# Substitutions in a minibinder designed against TsaE

The target is the tRNA threonylcarbamoyladenosine biosynthesis protein TsaE from unclassified Acidobacteriota.

Target sequence: MSSSGRFSGVPEEIITNSAEETIQWGKEFSKRLKAPVLVLLTGDLGTGKTTLTKGIVSGLGAATEDDVTSPTFTLVHVYGKSPKVYHADLYRIESFHDFETLGMEDMFATPSVAVLEWSERFPLQSPWPQVQVRMEHLGGDTRRITVL

Starting binder sequence: PESEEERRAKRKLKELIERFKNGEETEEVIEEMIEYSEKLMAFGGPLAVYYELLAQFMKEVKEKYLARKAAQ

Computed backbone of the complex, before any changes:
Amino acid sequence: MSSSGRFSGVPEEIITNSAEETIQWGKEFSKRLKAPVLVLLTGDLGTGKTTLTKGIVSGLGAATEDDVTSPTFTLVHVYGKSPKVYHADLYRIESFHDFETLGMEDMFATPSVAVLEWSERFPLQSPWPQVQVRMEHLGGDTRRITVL
Amino acid sequence: PESEEERRAKRKLKELIERFKNGEETEEVIEEMIEYSEKLMAFGGPLAVYYELLAQFMKEVKEKYLARKAAQ
Repeated sequence: MSSSGRFSGVPEEIITNSAEETIQWGKEFSKRLKAPVLVLLTGDLGTGKTTLTKGIVSGLGAATEDDVTSPTFTLVHVYGKSPKVYHADLYRIESFHDFETLGMEDMFATPSVAVLEWSERFPLQSPWPQVQVRMEHLGGDTRRITVL
Repeated sequence: PESEEERRAKRKLKELIERFKNGEETEEVIEEMIEYSEKLMAFGGPLAVYYELLAQFMKEVKEKYLARKAAQ
């Protein structure tokens, strides 16, 4: 099976029943990521986007799970070096100062893995490979993760 | 390699960004920031995503500017 089939274009769906399962899936999913790539992470607050990002970042060897926190007021966190992994929240950008604080020019200056929360706010037609990951709350600790 | 046209567009966008940051938040400056961001995006290269995001963000700024103007 060729590596060109990592993301088949057919939506994949996974159901997780705990934060631990979501993190583990994120670690496995990270093996399919090769810089440069945009991971367009969507879903409402509380669906586990930061939990999934803990899996992705740790799976890439860029930091430990415990080092990964929500980029609430900082707007962006950067992990690792080869490749760098950016985790940014585009929802909270309100001013040009906020936009500059993201460090977007640096983010895209070298090949990296960019995990962008709320990316639907800015429809992108990027030359970087993209994968969309949608998270939905199904009640309790149960989440649906859809790779598009 | 960067063409002279691309280099000139980068200089112009930098100038527009500085004018905007220094308080010149006029419709003209906003529109030119969008124009030059889209021009720079079209040259391609590794920063095309940055210019795309800047253009999209400045379109939101323009919408807010126009909404405020219409409400006055």

All structures and changes in binding described here are computational predictions, and none has been checked by experiment.

1. The mutant I17Q+L47P+F57S ranks far worse than the starting binder, which remains the template (the best design so far). No reliable bound arrangement is predicted. In the template, Ile17 of helix 1 touches target Phe96, while in helix 3, Leu47 meets target Glu105, Phe108 and Ala109, and Phe57 lies among target Ile93, Ser95, Phe96, Phe99 and Phe122. Serine probably cannot fill this greasy site, and proline may disturb the helix, but the effects are not separated.

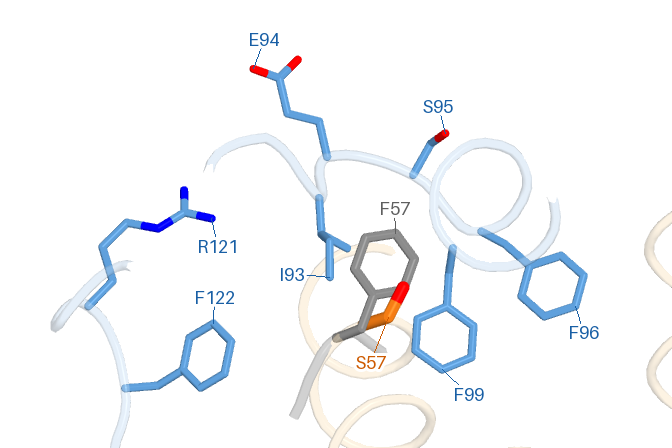
F57S near target Ile93, Phe96, Phe99 and Phe122, with the old side chain gray, the new one orange and target residues blue. These views use one predicted model apiece and draw its polar contacts as dashes; only those that persist from model to model count as bonds in the text.

2. V49L+Y50S+L53E also ranks far worse, with no dependable model of the complex. All three positions lie in binder helix 3. Val49 originally contacts target Phe108, Ser126 and Trp128; Tyr50 covers target Phe99, Met104 and Glu105; and Leu53 sits among target Phe99, Met104, Phe108, Phe122 and Leu124. Burying a carboxylate there while removing the neighboring ring is likely to be costly.

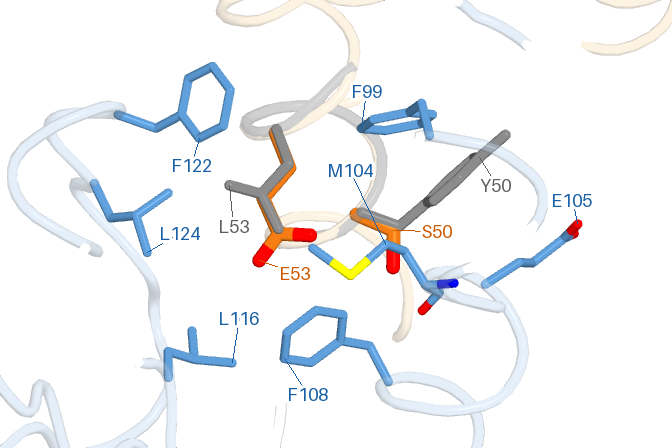
L53E and Y50S, superimposed on the template's pose, near target Phe99, Met104, Phe108 and Phe122.

3. P46L+E60S leaves the ranking about the same and is not adopted. Binder Pro46, at the start of helix 3, only grazes target Phe108 and Trp128, whereas leucine rests against Thr110, Pro111 and Trp128 and forms a backbone hydrogen bond to Trp128. Ser60 gives up the glutamate's salt bridge to target Arg121 and its contact with Phe122, while binder Lys64 gains a salt bridge to target Glu94. The gains and losses may cancel.

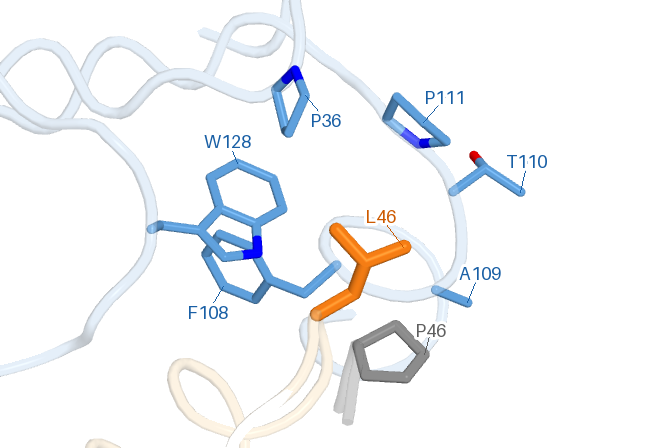
P46L beside target Phe108, Thr110, Pro111 and Trp128.

4. With Y50H+E52L+L53I+F57E, the binder ranks far worse and its placement becomes uncertain. The template's Glu52 hydrogen-bonds to the backbone of target Gln125 and Ser126, which a leucine side chain cannot do. Binder Glu57 would bring a charge into the phenylalanine cluster, and His50 and Ile53 reshape the surface facing target Met104. Any of these could contribute.

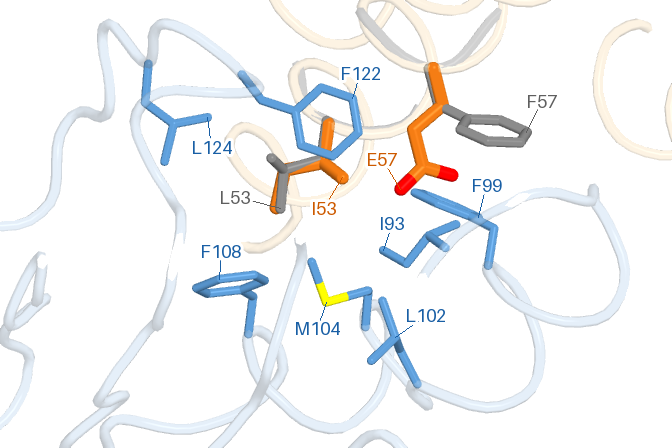
F57E and L53I, superimposed on the template's pose, near target Ile93, Phe99, Met104 and Phe122.

5. L53Y+Q56V+F57Q ranks far worse, again without a trustworthy bound model. Valine lacks the amide with which binder Gln56 hydrogen-bonds to the backbone of target Pro123. Tyr53 and Gln57 would both carry polar groups into the nonpolar region around target Phe99 and Phe122, where shedding water is probably poorly repaid.

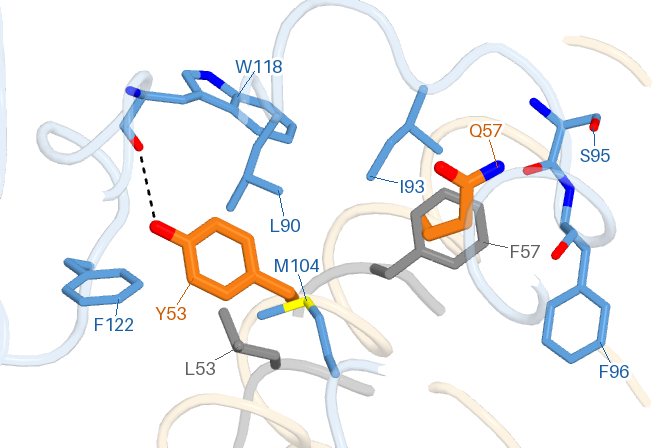
L53Y and F57Q near target Leu90, Ile93, Phe96, Met104 and Phe122.

6. The pair L54D+F57I ranks far worse, and no clear docking position emerges. In the template, Leu54 and Phe57 both lie against target Phe96 and Phe99. Aspartate would put a charge beside these rings, and isoleucine, although hydrophobic, lacks the reach and flat face of phenylalanine. Both substitutions also suit a helix less well.

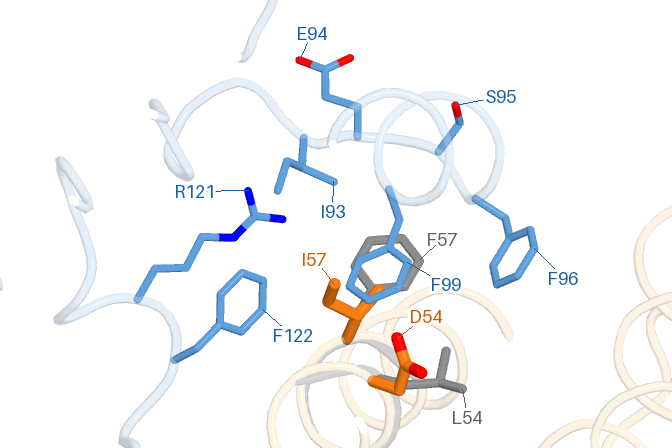
F57I and L54D, superimposed on the template's pose, near target Ile93, Phe96, Phe99 and Phe122.

7. Y50F+L54W+Q56N ranks far worse despite its fairly conservative chemistry. Binder position 50 loses its hydroxyl near target Glu105, Trp54 may crowd target Phe96 and Phe99, and the shorter Asn56 may not reach the backbone of target Pro123. With no reliable complex to inspect, the cause remains open.

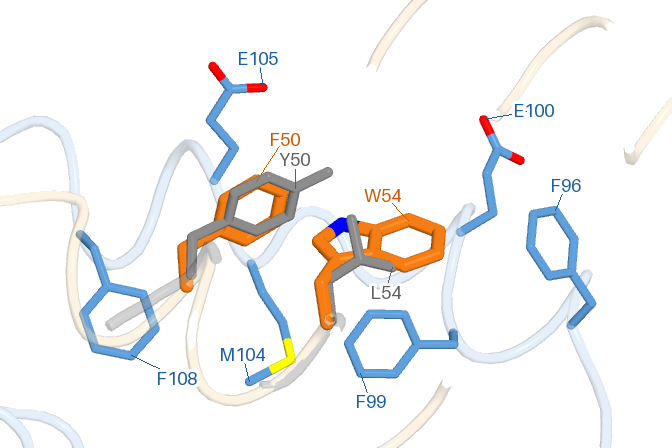
Y50F and L54W near target Phe96, Phe99, Met104 and Glu105.

8. K21R+Q56H+F57Y ranks about level with the template, which is retained. Arg21, in binder helix 1, preserves the salt bridge to target Glu100 but loses the lysine's contact with Phe96. His56 keeps the hydrogen bond to target Pro123. Tyr57 maintains the phenylalanine's contacts and adds hydrogen bonds to the backbone of target Ser95 and Phe96. The site thus appears to accept another aromatic ring, though the added bonds bring this mutant no net gain.

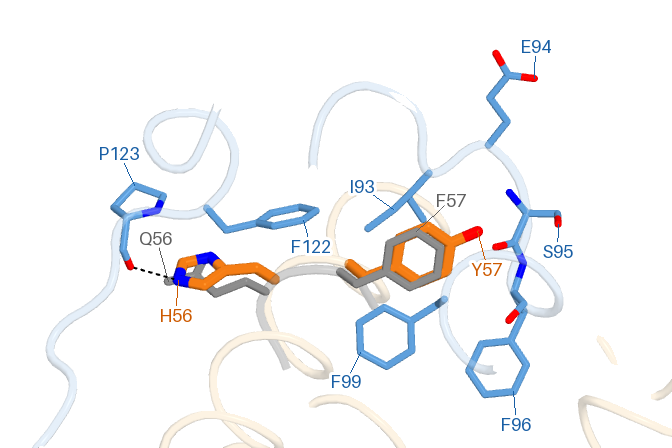
F57Y and Q56H beside target Ser95, Phe96, Phe122 and Pro123.

9. L47R+Y50E ranks far worse, and the prediction does not settle on a bound arrangement. Both substitutions place charges where the binder had covered target Phe99, Met104 and Phe108. Arg47 could in principle pair with target Glu105, but Glu50 would approach that same acid and remove an aromatic surface, a plausible source of the decline.

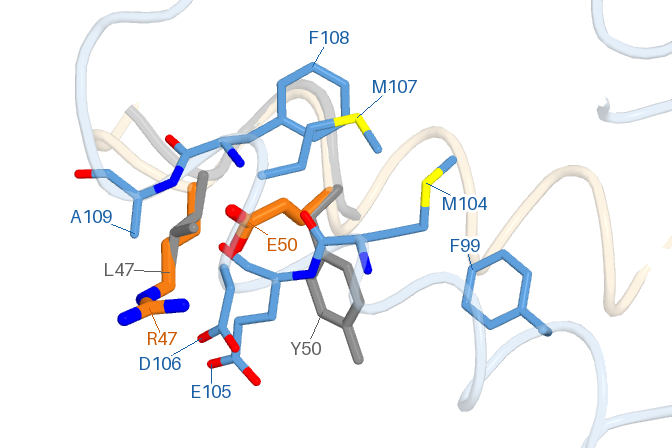
Y50E and L47R, superimposed on the template's pose, near target Phe99, Met104, Glu105 and Phe108.

10. The double charge reversal E52R+E60R ranks worse. Binder Arg52 makes no lasting target contact, giving up the backbone hydrogen bonds to Gln125 and Ser126. Arg60 only brushes target Ile93 and cannot pair with Arg121, and binder Leu47 loses contact with target Phe108. Since the Arg121 salt bridge was lost without net penalty in mutant 3, position 52 is the likelier cause, although arginine at 60 may carry its own cost.

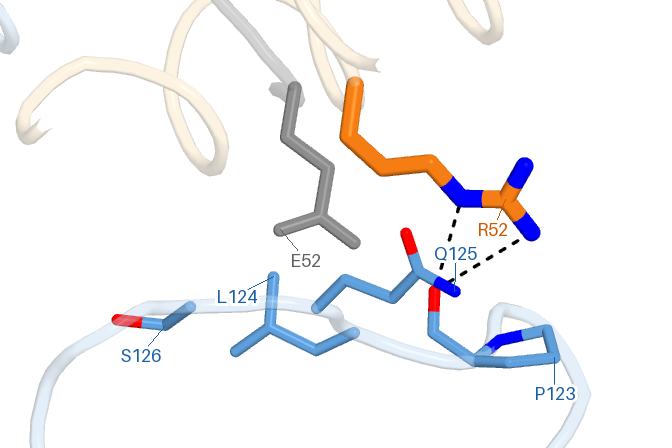
E52R beside target Leu124, Gln125 and Ser126.

11. I17K+L47V+V49I ranks better and becomes the template. Binder Lys17 still touches target Phe96 and adds a salt bridge to Glu100, which also gains a hydrogen bond from binder Tyr50. Ile49 keeps the valine's contacts and extends to target Leu124, whereas the smaller Val47 only skims target Glu105 and Phe108. The new charge pairing and fuller packing at 49 may outweigh the contact lost at 47.

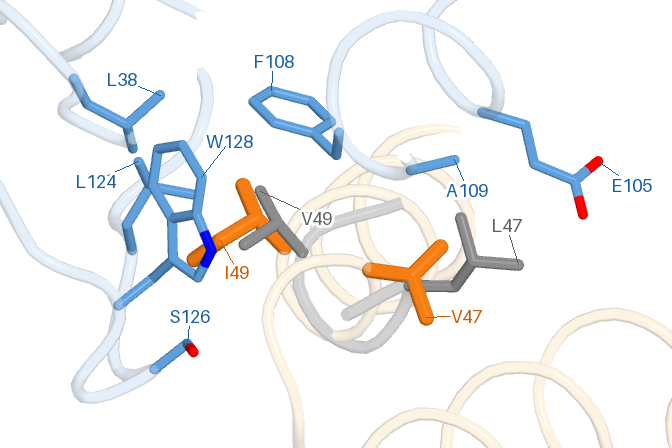
V49I and L47V near target Glu105, Phe108, Leu124 and Trp128.

12. Against this template, G45N+A48V+F57L ranks worse. Position 45, in the binder loop before helix 3, stays clear of the target, and Val48 gains contact with target Pro127. Leu57 retains target Ile93 and Phe99 but no longer reaches Glu94, Ser95, Phe96 or Phe122, and binder Gln56 loses its bond to target Pro123. These losses suggest that hydrophobicity at 57 is insufficient without the breadth of a ring.

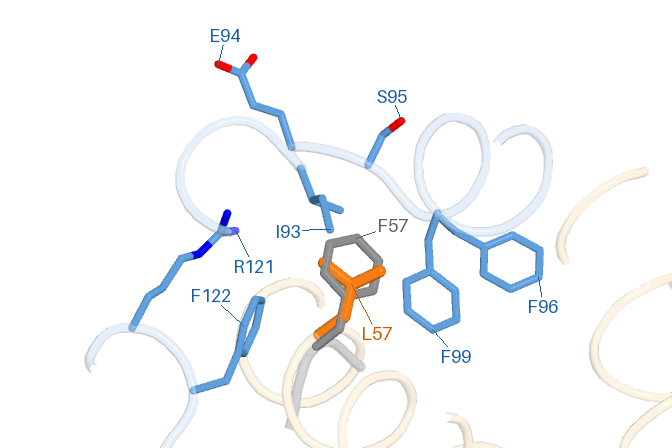
F57L among target Ile93, Phe96, Phe99 and Phe122.

13. P46S+L54Q also ranks worse. Binder Ser46 stays against target Trp128 and adds a hydrogen bond to the backbone of Phe108, while Gln54 touches target Phe99 as leucine did. The contacts alone do not explain the decline, though a polar amide may be a poorer partner for the Phe99 ring.

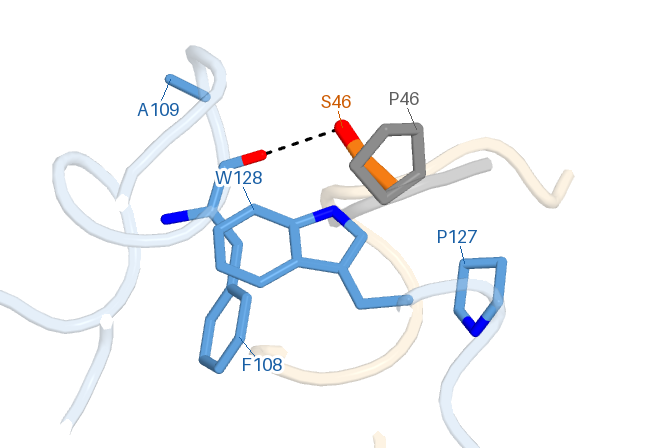
P46S beside target Phe108 and Trp128.

14. P46L+L53F ranks far better and is carried forward. Binder Phe53 keeps the leucine's contacts and reaches further, to target Leu90 and Leu116. Leu46 trades target Trp128 for Pro36, Phe108 and Thr110. Binder Ala48 now meets Trp128, and Glu52 gains hydrogen bonds to target Ser126 and Trp128, although the bond from Tyr50 to target Glu100 is lost. Fuller occupation of the hydrophobic pocket by Phe53 is a plausible main cause, as P46L gave no net gain in mutant 3, but neither substitution is tested alone.

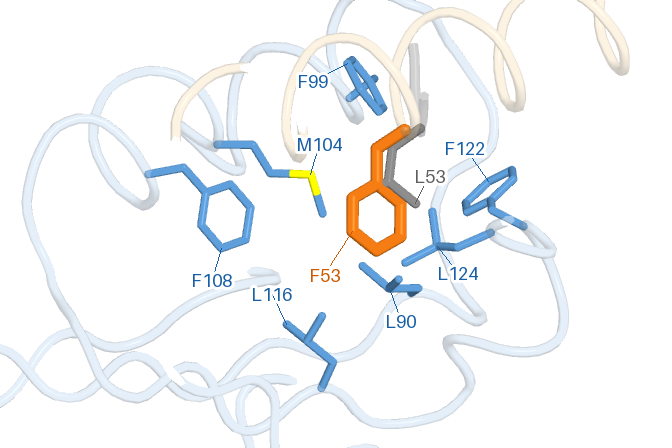
L53F among target Leu90, Phe99, Met104, Phe108, Leu116 and Phe122.

15. L46M+E52Q ranks far worse than the new template. Binder Met46 shifts from target Pro36 and Phe108 toward Pro111 and Trp128. Gln52 keeps a hydrogen bond to the backbone of target Gln125 but loses those to Ser126 and Trp128, and binder Ala48 parts from Trp128. A carboxylate accepts hydrogen bonds at both oxygens, so the similarly sized amide is probably an inadequate partner for this loop, though Met46 may share responsibility.

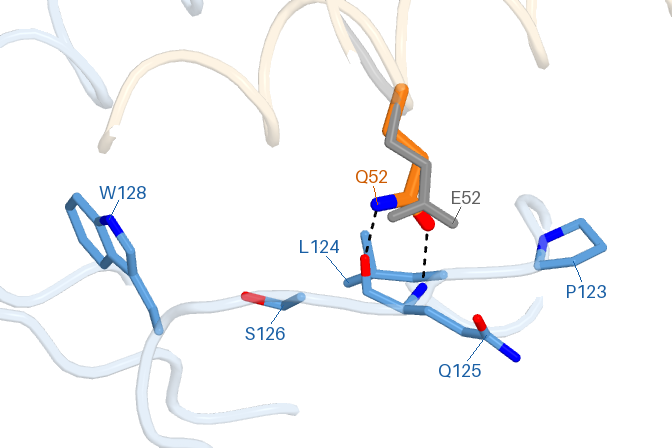
E52Q beside target Leu124, Gln125, Ser126 and Trp128.

16. A9H+E32Q+Q56L+E60Y ranks better and is adopted. Binder positions 9 (helix 1) and 32 (helix 2) make no lasting target contact before or after substitution. Leu56 adds target Leu124 to the glutamine's contact with Phe122. Tyr60 gives up the salt bridge to target Arg121, but stays against Phe122 and hydrogen-bonds to Glu94. Binder Phe57 also gains contact with Glu94, and Lys64 no longer lies near the like-charged Arg121. Better cover of Phe122 and reduced repulsion may both contribute.

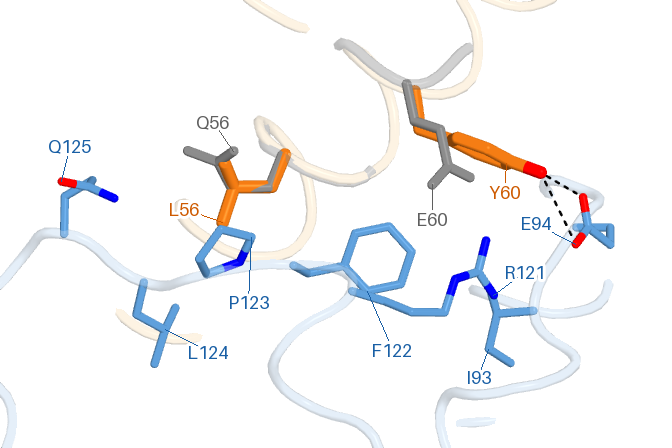
E60Y and Q56L near target Glu94, Arg121, Phe122 and Leu124.

Mutant 16 is the best design overall and ranks far better than the starting binder, with a confidently predicted interface. It carries A9H+I17K+E32Q+P46L+L47V+V49I+L53F+Q56L+E60Y.

Final binder sequence: PESEEERRHKRKLKELKERFKNGEETEEVIEQMIEYSEKLMAFGGLVAIYYEFLALFMKYVKEKYLARKAAQ

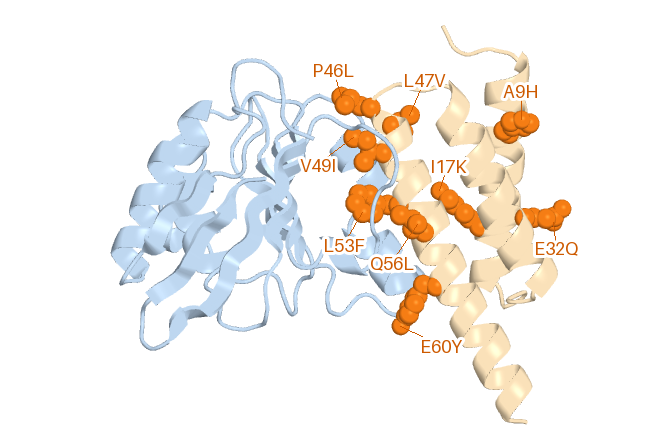
The final complex, with the target pale blue, the binder pale orange and side chains that differ from the start as orange spheres.

The predictions favor a binder that lays helix 3 across the target's hydrophobic surface around Phe96, Phe99, Met104, Phe108 and Phe122. Its center is best served by phenylalanine at binder position 53 and an aromatic ring at 57, flanked by Tyr50 and Leu54. The best design extends this cover with aliphatic residues at 46, 49 and 56, while binder Lys17, Phe20, Lys21, Met33 and Met58 surround target Phe96.

At the rim, the models favor specific polar partners: binder Glu52 for the target loop from Gln125 to Trp128, Lys21 for target Glu100, and Tyr60 and Lys64 for target Glu94. The salt bridge to target Arg121 appears dispensable. Substitutions to avoid are charged or small polar residues at 50, 53, 54 and 57, loss of the ring at 57, and replacement of Glu52, even by glutamine. Because every mutant combines substitutions, these preferences are inferred from patterns across the series.